D31, an acidic residue on a strand, was the most distinctive feature of this site on the target, a type II toxin-antitoxin HicB family antitoxin from Chloroflexota. Two arginines of the binder, R66 and R69 on helix 1, formed salt bridges with it. More acid lay nearby in D14, D15, E33 and E37, while A27, L28, T29, L48 and Y49 offered a less charged surface to the binder's strand 1. The binder was a 91-residue minibinder. Nothing described here was made or tested in a laboratory: structures and binding outcomes alike were computed.

Target sequence: MQDTLHFHIERFDDDGVYYVVSGVEIALTTDGETLEEALRNLREAVELYFEGDNLPKLPKIEVNIEVTAEYA
Starting binder sequence: SPREPLILGRVRLAEGGIPAVLYAQEIAPDRFDLYVRFRRDGETVERFLIDEPGAFTLRQALRVVRRTRRLLRRNGRVSIAEMRRVAREVA

Here is the predicted structure of the unmutated complex.
């Protein structure tokens, strides 16, 4: 029983800026041109993944984003 | 072990406004088939976006999805022909 699903987000800029979201436990990959869009698309994709399962509640979603910090 | 297809996202088809789901199936390392799956007349239908097997890398598949979403935002729907055109431009 999966109570929480884990995803990673990585930023790319080789076709304009976009963010790719990849699932750890389930085969789900989506993206968006902003973080907000990518997370919205992620929620939609998770809902689609479980649509036929009639779960009383969808699993919680945890997202890991690694950010590089630099001194100016 | 068997490769599970990746769920890339949902679209609304211009053909009758039917909801459909985009999938990517890895058939060799970083070589994917792209297809839409939907129901029509009680049957599940799959339509590949390019006939050549493994025509896309993952990055190309995601680019197809992003451009398809741009069409969806503009028009509310996307045809299979439009998605195939986008796929050919990307591949």
């Amino acid at each position: 029983m999966q109570d929480t699903l884990h995803f990673h987000i990585e930023r790319f800029d080789d076709d304009g800026v976009y963010y790719v979201v990849s699932g750890v436990e389930i085969a789900l990959t989506t993206d968006g041109e902003t973080l907000e869009e990518a997370l919205r698309n992620l929620r939609e994709a998770v809902e689609l993944y479980f649509e036929g399962d009639n779960l009383p509640k969808l699993p919680k979603i945890e997202v890991n984003i690694e950010v590089t910090a630099e001194y100016a | 072990s068997p490769r599970e297809p990746l769920i890339l996202g949902r679209v609304r088809l211009a053909e009758g406004g039917i909801p459909a789901v985009l999938y990517a199936q890895e058939i060799a390392p970083d070589r994917f088939d792209l297809y839409v799956r939907f129901r029509r007349d009680g049957e599940t239908v799959e339509r590949f976006l390019i006939d050549e097997p493994g025509a896309f890398t993952l990055r190309q598949a995601l680019r197809v999805v992003r451009r398809t979403r741009r069409l969806l935002r503009r028009n509310g729907r996307v045809s299979i022909a439009e998605m195939r055109r986008v796929a050919r431009e990307v591949a």

The parent was always the best design so far, beginning with the starting design. A mutant replaced it only if predicted to bind better.

The first mutant carried E4Q and L62E. In the parent, loop residue E4 packed against target A27 and hydrogen-bonded to target Y49; L62, on helix 1, packed on target V20 and T29. Against the parent, the pair likely lost badly on binding. The model could not place the mutant reliably, so no new contacts could be read. One likely problem was the acidic E62, which put charge where a greasy side chain had been, on a target already rich in acid.

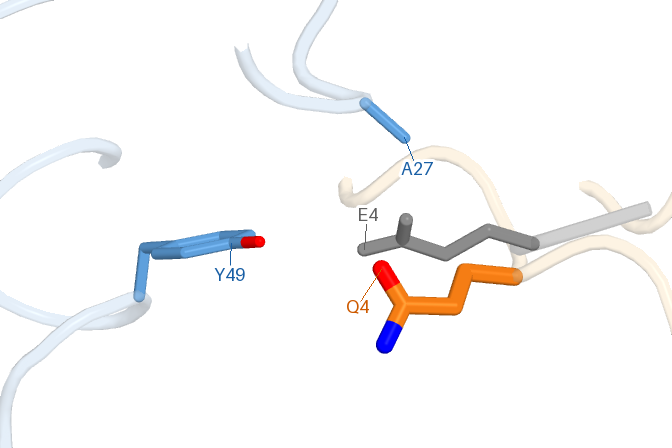
E4Q, with target A27 and Y49; the old side chain is gray, the new one orange and the target's residues blue. Dashes in these pictures mark polar contacts in a single prediction; the text counts only contacts that most of the models share.

The next mutant combined V21I, R59L and R66K. V21, on strand 2, had packed on target L48. On helix 1, R59 packed on target F12 and paired with D14, while R66 bridged D15 and D31 and lay against Y18. The combination appeared strongly detrimental to predicted binding, again without a dependable pose. R59L removed a positive charge facing D14, a plausible part of the loss, but the three substitutions were not separated.

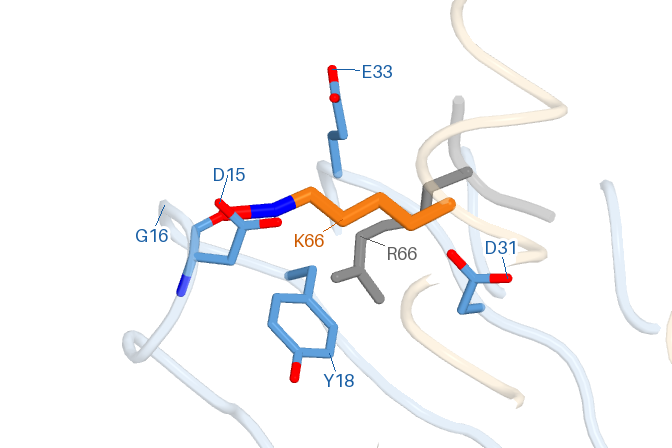
R66K, with target D15, G16, Y18, D31 and E33.

Then came E4F with R69N. E4 still touched target A27 and Y49. R69, on helix 1, bridged D31, hydrogen-bonded to T30 and to the backbone of D31, and packed on N41. This mutant was predicted to lose much of its affinity for the target. Its interface was not resolved with confidence; the likely reason was that the shorter, neutral asparagine could not replace arginine's charge beside D31.

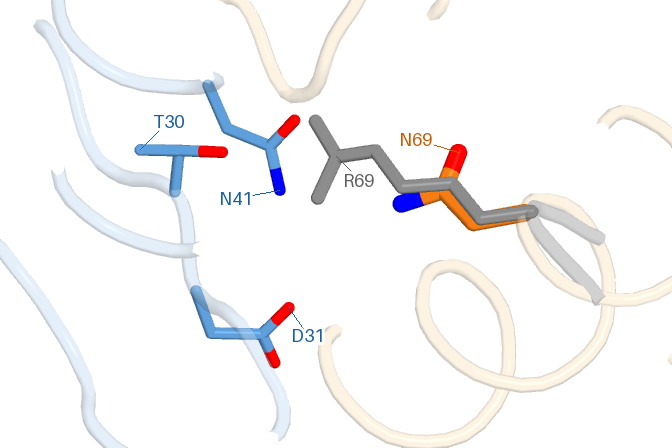
R69N, with target T30, D31 and N41.

I7H and L62R were tried together. I7, on strand 1, shared backbone hydrogen bonds with target A27 and T29 and packed on Y49; L62 packed on V20 and T29. The mutant's affinity probably sank below the parent's, though by less than in the mutants before it. No trustworthy contacts emerged. Both substitutions put polar groups in place of greasy ones, which probably suited these spots poorly.

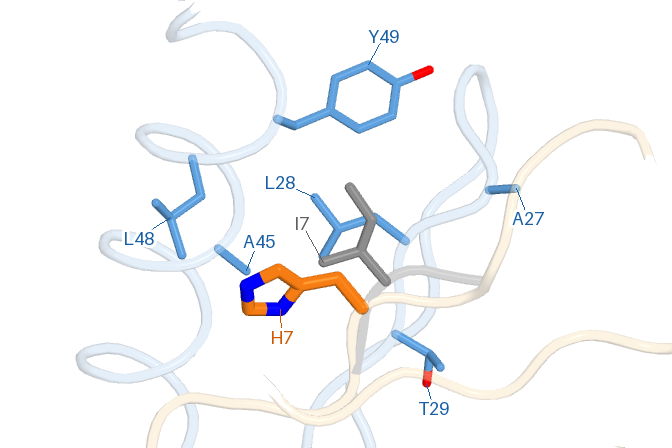
I7H, with target A27, L28, T29, A45, L48 and Y49.

Another mutant held G9T, V21I and I50A. G9, on strand 1, made only a marginal contact with target L48, V21 packed on L48, and I50, in a loop, had no steady contact. For predicted binding to the target, the set was highly beneficial, and all three substitutions passed into the parent. T9 now hydrogen-bonded to target E44, and I21 still packed on L48. The strand shifted its contacts too: L6 gained backbone hydrogen bonding with T29, while E4 lost its bond to Y49. The new polar contact at T9 may have helped, but no mutant isolated it.

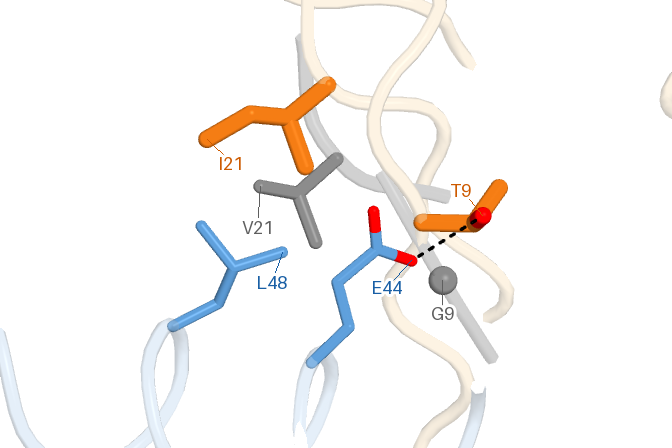
V21I and G9T, with target E44 and L48.

R66K returned in this new parent, now with R67T. R66 still bridged target D15 and D31, and R67, also on helix 1, bridged D15. Against the parent, the double mutant likely lost heavily on binding, and its pose was unreliable. Threonine gave up a charge facing D15, a likely cost. Lysine kept its charge, so charge alone did not explain whatever share R66K had.

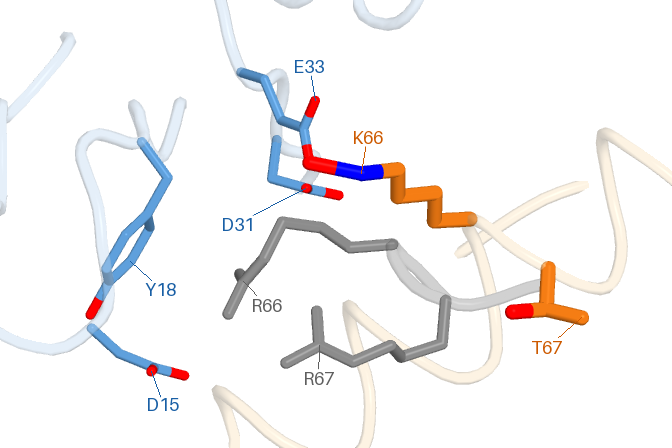
R66K and R67T, with target D15, Y18, D31 and E33.

The E4L and D30N mutant changed two loop positions. In this parent E4 only brushed target A27, and D30 had no steady contact. The pair appeared inconsequential for predicted binding, so the parent stayed. L4 touched A27 as lightly as E4 had, and N30 still reached nothing, which fitted a result of little change.

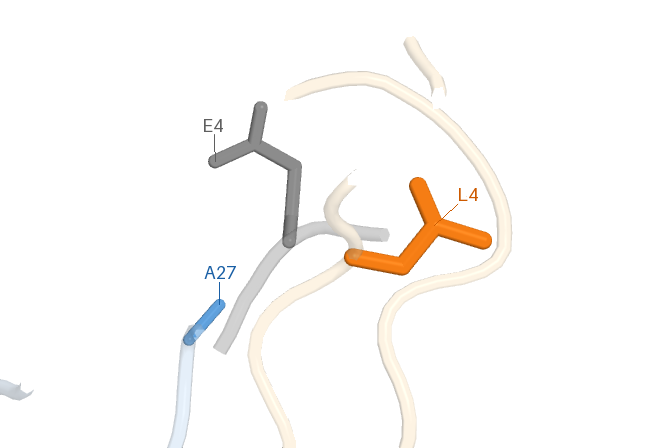
E4L, with target A27.

R3Q, L62F and R66Q came next. R3, in the loop before strand 1, grazed target A27. L62 now packed on V20, T29, T30 and D31, and R66 held D15 and D31. The mutant was predicted to lose a great deal of affinity, with no dependable interface. Glutamine could not supply arginine's charge to the two aspartates, a likely contributor; the effect of F62 could not be separated from it.

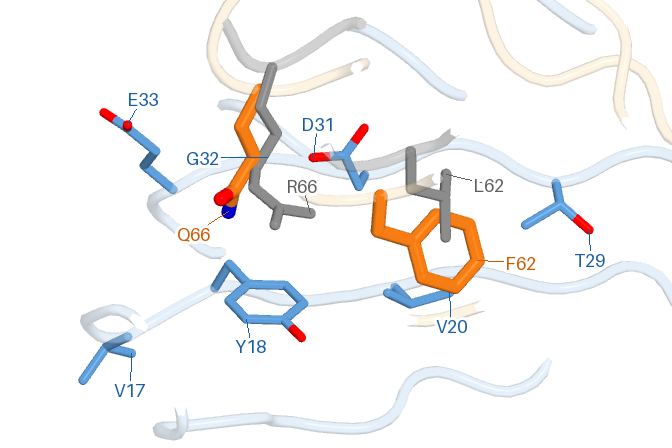
L62F and R66Q, with target V17, Y18, V20, T29, D31, G32 and E33.

The following mutant paired L6M with L62M. L6, on strand 1, made backbone hydrogen bonds with target A27 and T29 and packed on Y49; L62 kept its four-residue contact on the helix. The mutant's affinity probably sank far below the parent's. The pose was uncertain, and the contacts did not explain so large a drop, since methionine is also greasy and of similar size.

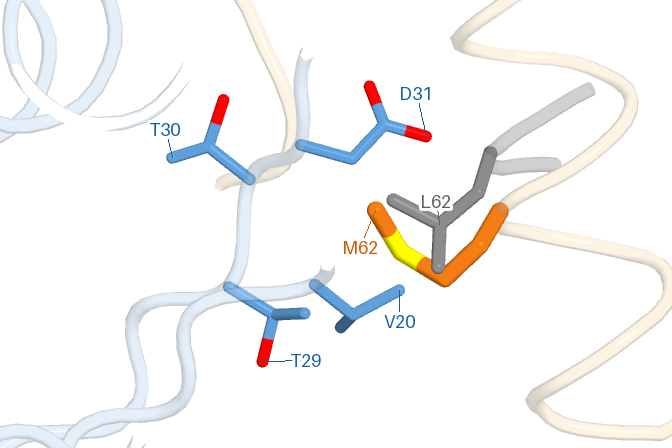
L62M, with target V20, T29, T30 and D31.

I21V, R66E and R70H were then combined. I21 packed on target L48, R66 bridged D15 and D31, and R70, on helix 1, bridged E33. For predicted binding, the trio was severely harmful. The binder settled in a different pose, and none of the three new residues kept a steady contact with the target. Glutamate at 66 would have repelled the aspartates that arginine had paired with, a likely reason for the move.

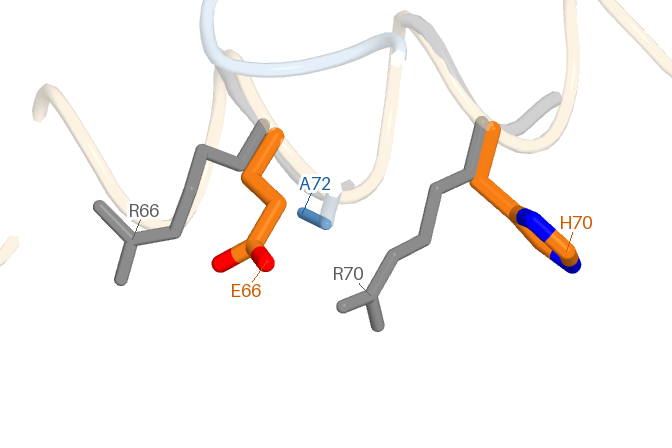
R66E and R70H, with the old binder laid onto the new pose, and target A72.

A further mutant carried E4Q, R63E and R67E. E4 made its slight contact with target A27, while R63 and R67, both on helix 1, bridged D15. Against the parent, it likely lost badly on binding. Q4 still grazed A27, but both glutamates lost contact with the target, and neighboring L62 and R66 lost some of their packing. Like charges facing D15 probably drove this.

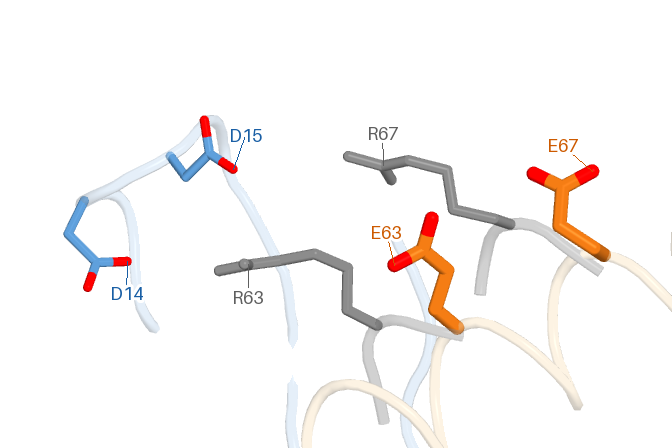
R63E and R67E, with target D14 and D15.

L6F and R67A followed. L6 contributed backbone hydrogen bonds to target A27 and T29 and packing on Y49; R67 bridged D15. This mutant appeared strongly detrimental to predicted binding. F6 packed on A27 and T29 but no longer on Y49, its backbone bonds were gone, and A67 reached nothing. The larger ring may have fitted poorly beside the strand, though losing R67's charge could have mattered as much.

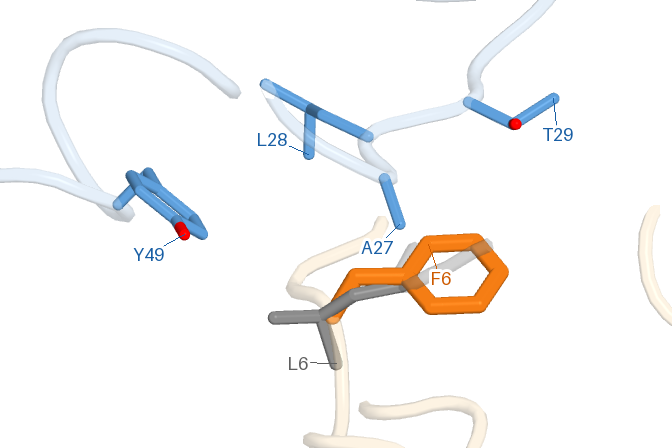
L6F, with target A27, L28, T29 and Y49.

In the mutant with L8T, L62V and R67I, L8 on strand 1 had packed on target L48 and Y49, L62 on V20, T29, T30 and D31, and R67 had bridged D15. It was predicted to lose much of its affinity, and no reliable contacts could be assigned. T8 and V62 were both smaller than leucine and probably covered less surface, while I67 carried no charge for D15.

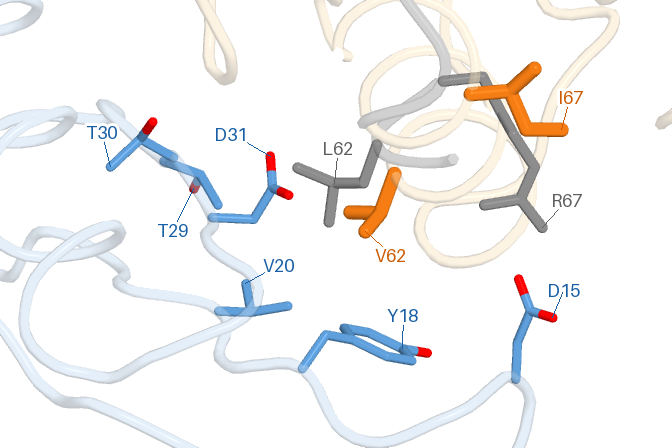
L62V and R67I, with target D15, Y18, V20, T29, T30 and D31.

R10L, I21G and R69E touched both halves of the interface. R10, on strand 1, packed on target E44 and L48 and bridged E44; I21 packed on L48; R69 held D31, T30 and N41. The mutant's affinity probably sank far below the parent's, with no confident placement. Glutamate at 69 set a negative charge against D31, the clearest likely fault among the three.

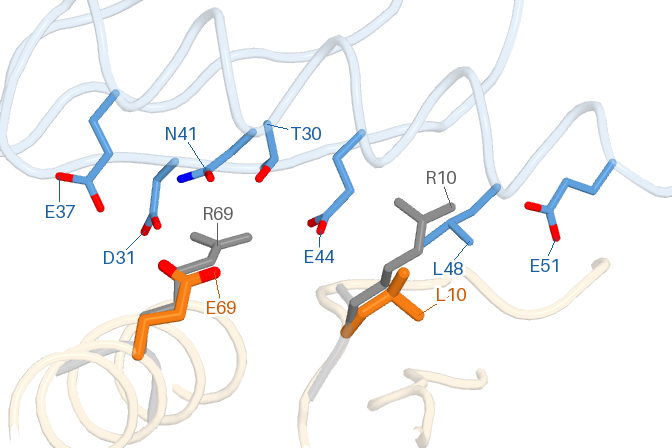
R10L and R69E, with target T30, D31, E37, N41, E44, L48 and E51.

The I7V, R10Q and R73Y mutant altered two strand 1 residues and one on helix 1. I7 packed on target T29, R10 bridged E44 and packed on L48, and R73 bridged E33 and E37. For predicted binding, the set was very harmful. V7 recovered backbone hydrogen bonds with A27 and T29, and E4 regained its bond to Y49, yet Q10 kept only L48 and Y73 barely met E37. Losing two positive charges beside acidic residues probably outweighed those gains.

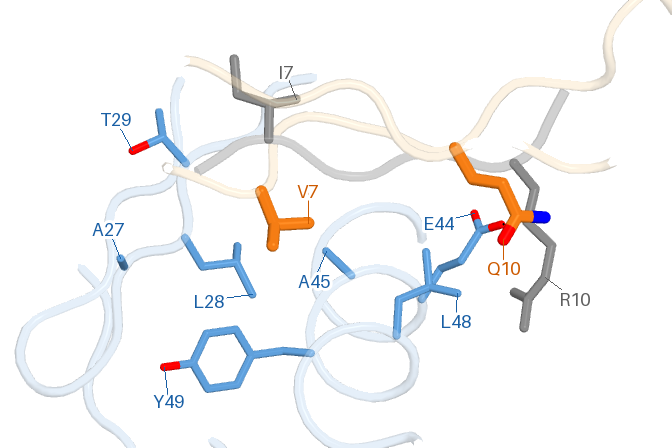
I7V and R10Q, with target A27, L28, T29, E44, A45, L48 and Y49.

I7F, R10W and R59L formed another triple mutant. I7 packed on target T29, R10 held E44 and L48, and R59 bridged D14. Against the parent, it likely lost by a wide margin on binding, and its contacts stayed unresolved. Tryptophan and leucine replaced two arginines that had faced acid, so lost charge pairing was a likely reason.

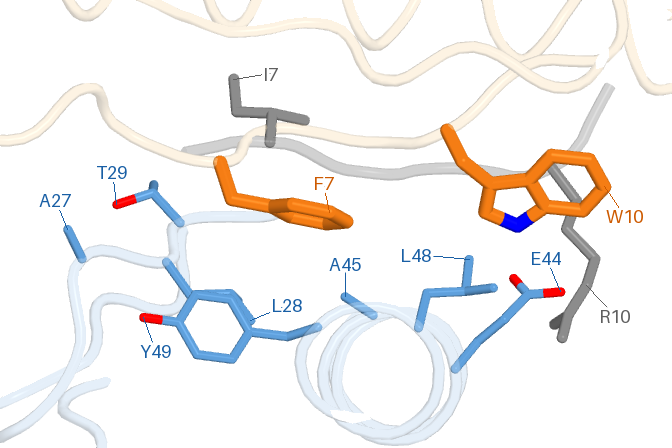
I7F and R10W, with target A27, L28, T29, E44, A45, L48 and Y49.

L6K was tried with R66F. L6 gave backbone hydrogen bonds to target A27 and T29 and packed on Y49, and R66 bridged D15 and D31 while lying against Y18. The mutant appeared heavily detrimental to predicted binding, with no settled pose. Phenylalanine could still have stacked on Y18 but offered the aspartates no charge, which probably hurt.

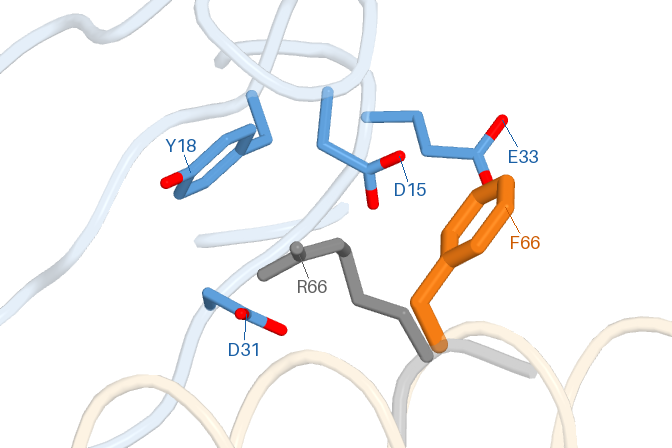
R66F, with target D15, Y18, D31 and E33.

R63K and R69A changed two helix 1 arginines. R63 packed on target D15 and bridged it; R69 bridged D31 and hydrogen-bonded to T30 and to D31's backbone. This mutant was predicted to lose much of its affinity, and the model was unsure of its interface. Alanine removed every polar contact R69 had made, a likely cause, whereas K63 at least kept its charge.

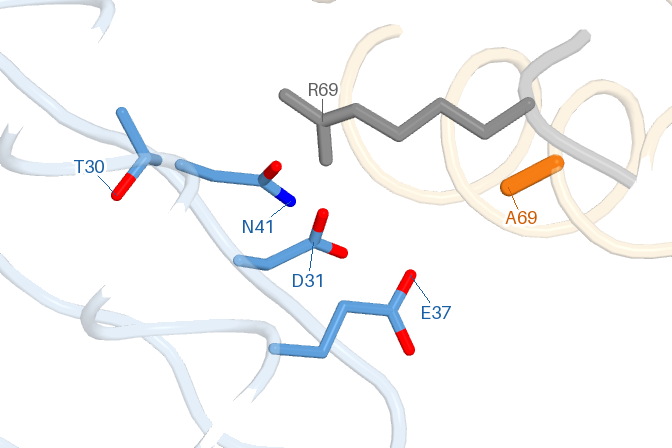
R69A, with target T30, D31, E37 and N41.

L8K and R77E made up the next mutant. L8 packed on target L48 and Y49, and R77, in a loop, had no steady contact. The mutant's affinity probably rose above the parent's, a plain gain, and both substitutions were kept. K8 packed on L28 as well as L48 and Y49, and L6 gained packing on L28 and T29; E77 still touched nothing. Lysine's long carbon chain could lie on greasy residues while its charge suited an acidic target, a likely reason for the gain.

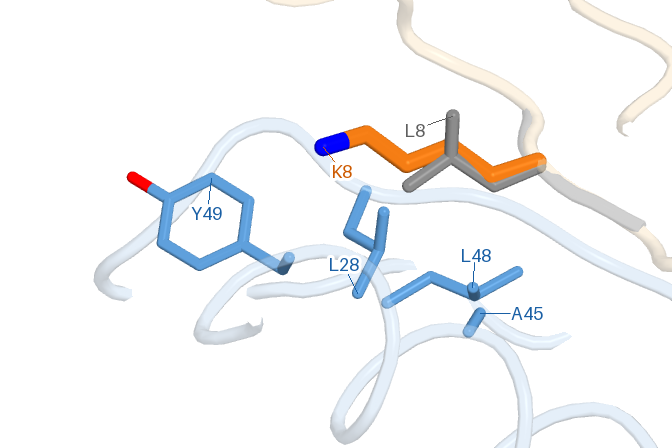
L8K, with target L28, A45, L48 and Y49.

That mutant was the overall best, predicted to bind far better than the starting design. It differed from the start by L8K, G9T, V21I, I50A and R77E.

Final binder sequence: SPREPLIKTRVRLAEGGIPAILYAQEIAPDRFDLYVRFRRDGETVERFLADEPGAFTLRQALRVVRRTRRLLRRNGEVSIAEMRRVAREVA

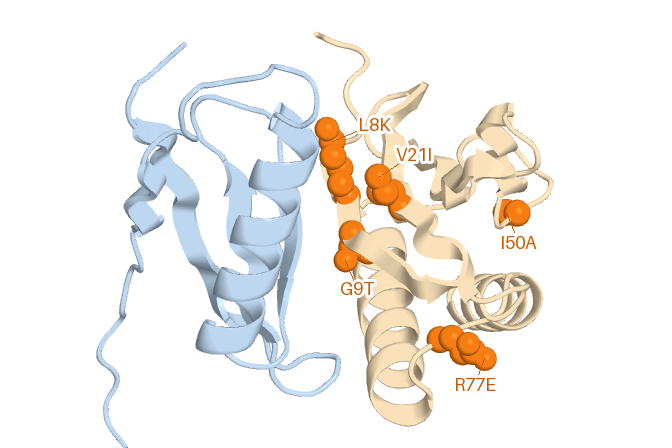
The whole final complex, target pale blue and binder pale orange, with the side chains that differ from the start as orange spheres.

Taken together, the predictions favored a helix that kept its arginines toward the target's acid: R59 for D14, R63 and R67 for D15, R66 for D15 and D31, R69 for D31 and T30, and R70 and R73 for E33 and E37. Every mutant that changed one of them fared worse, even where lysine kept the charge, though always alongside other substitutions. Neutral or acidic replacements there were best avoided. L62 was best left as leucine, since charged, aromatic and other greasy replacements all came in losing combinations.

On strand 1, L6 and I7 also favored no change. R10 suited E44 and L48 together, T9 added a hydrogen bond to E44, and position 8 wanted a long side chain: lysine came with a gain, the short threonine with a loss. Isoleucine at 21 packed on L48 in the best design, but its own effect remained unproven, because V21I appeared in both a losing and a winning set. E4 tolerated leucine once its contact had become slight.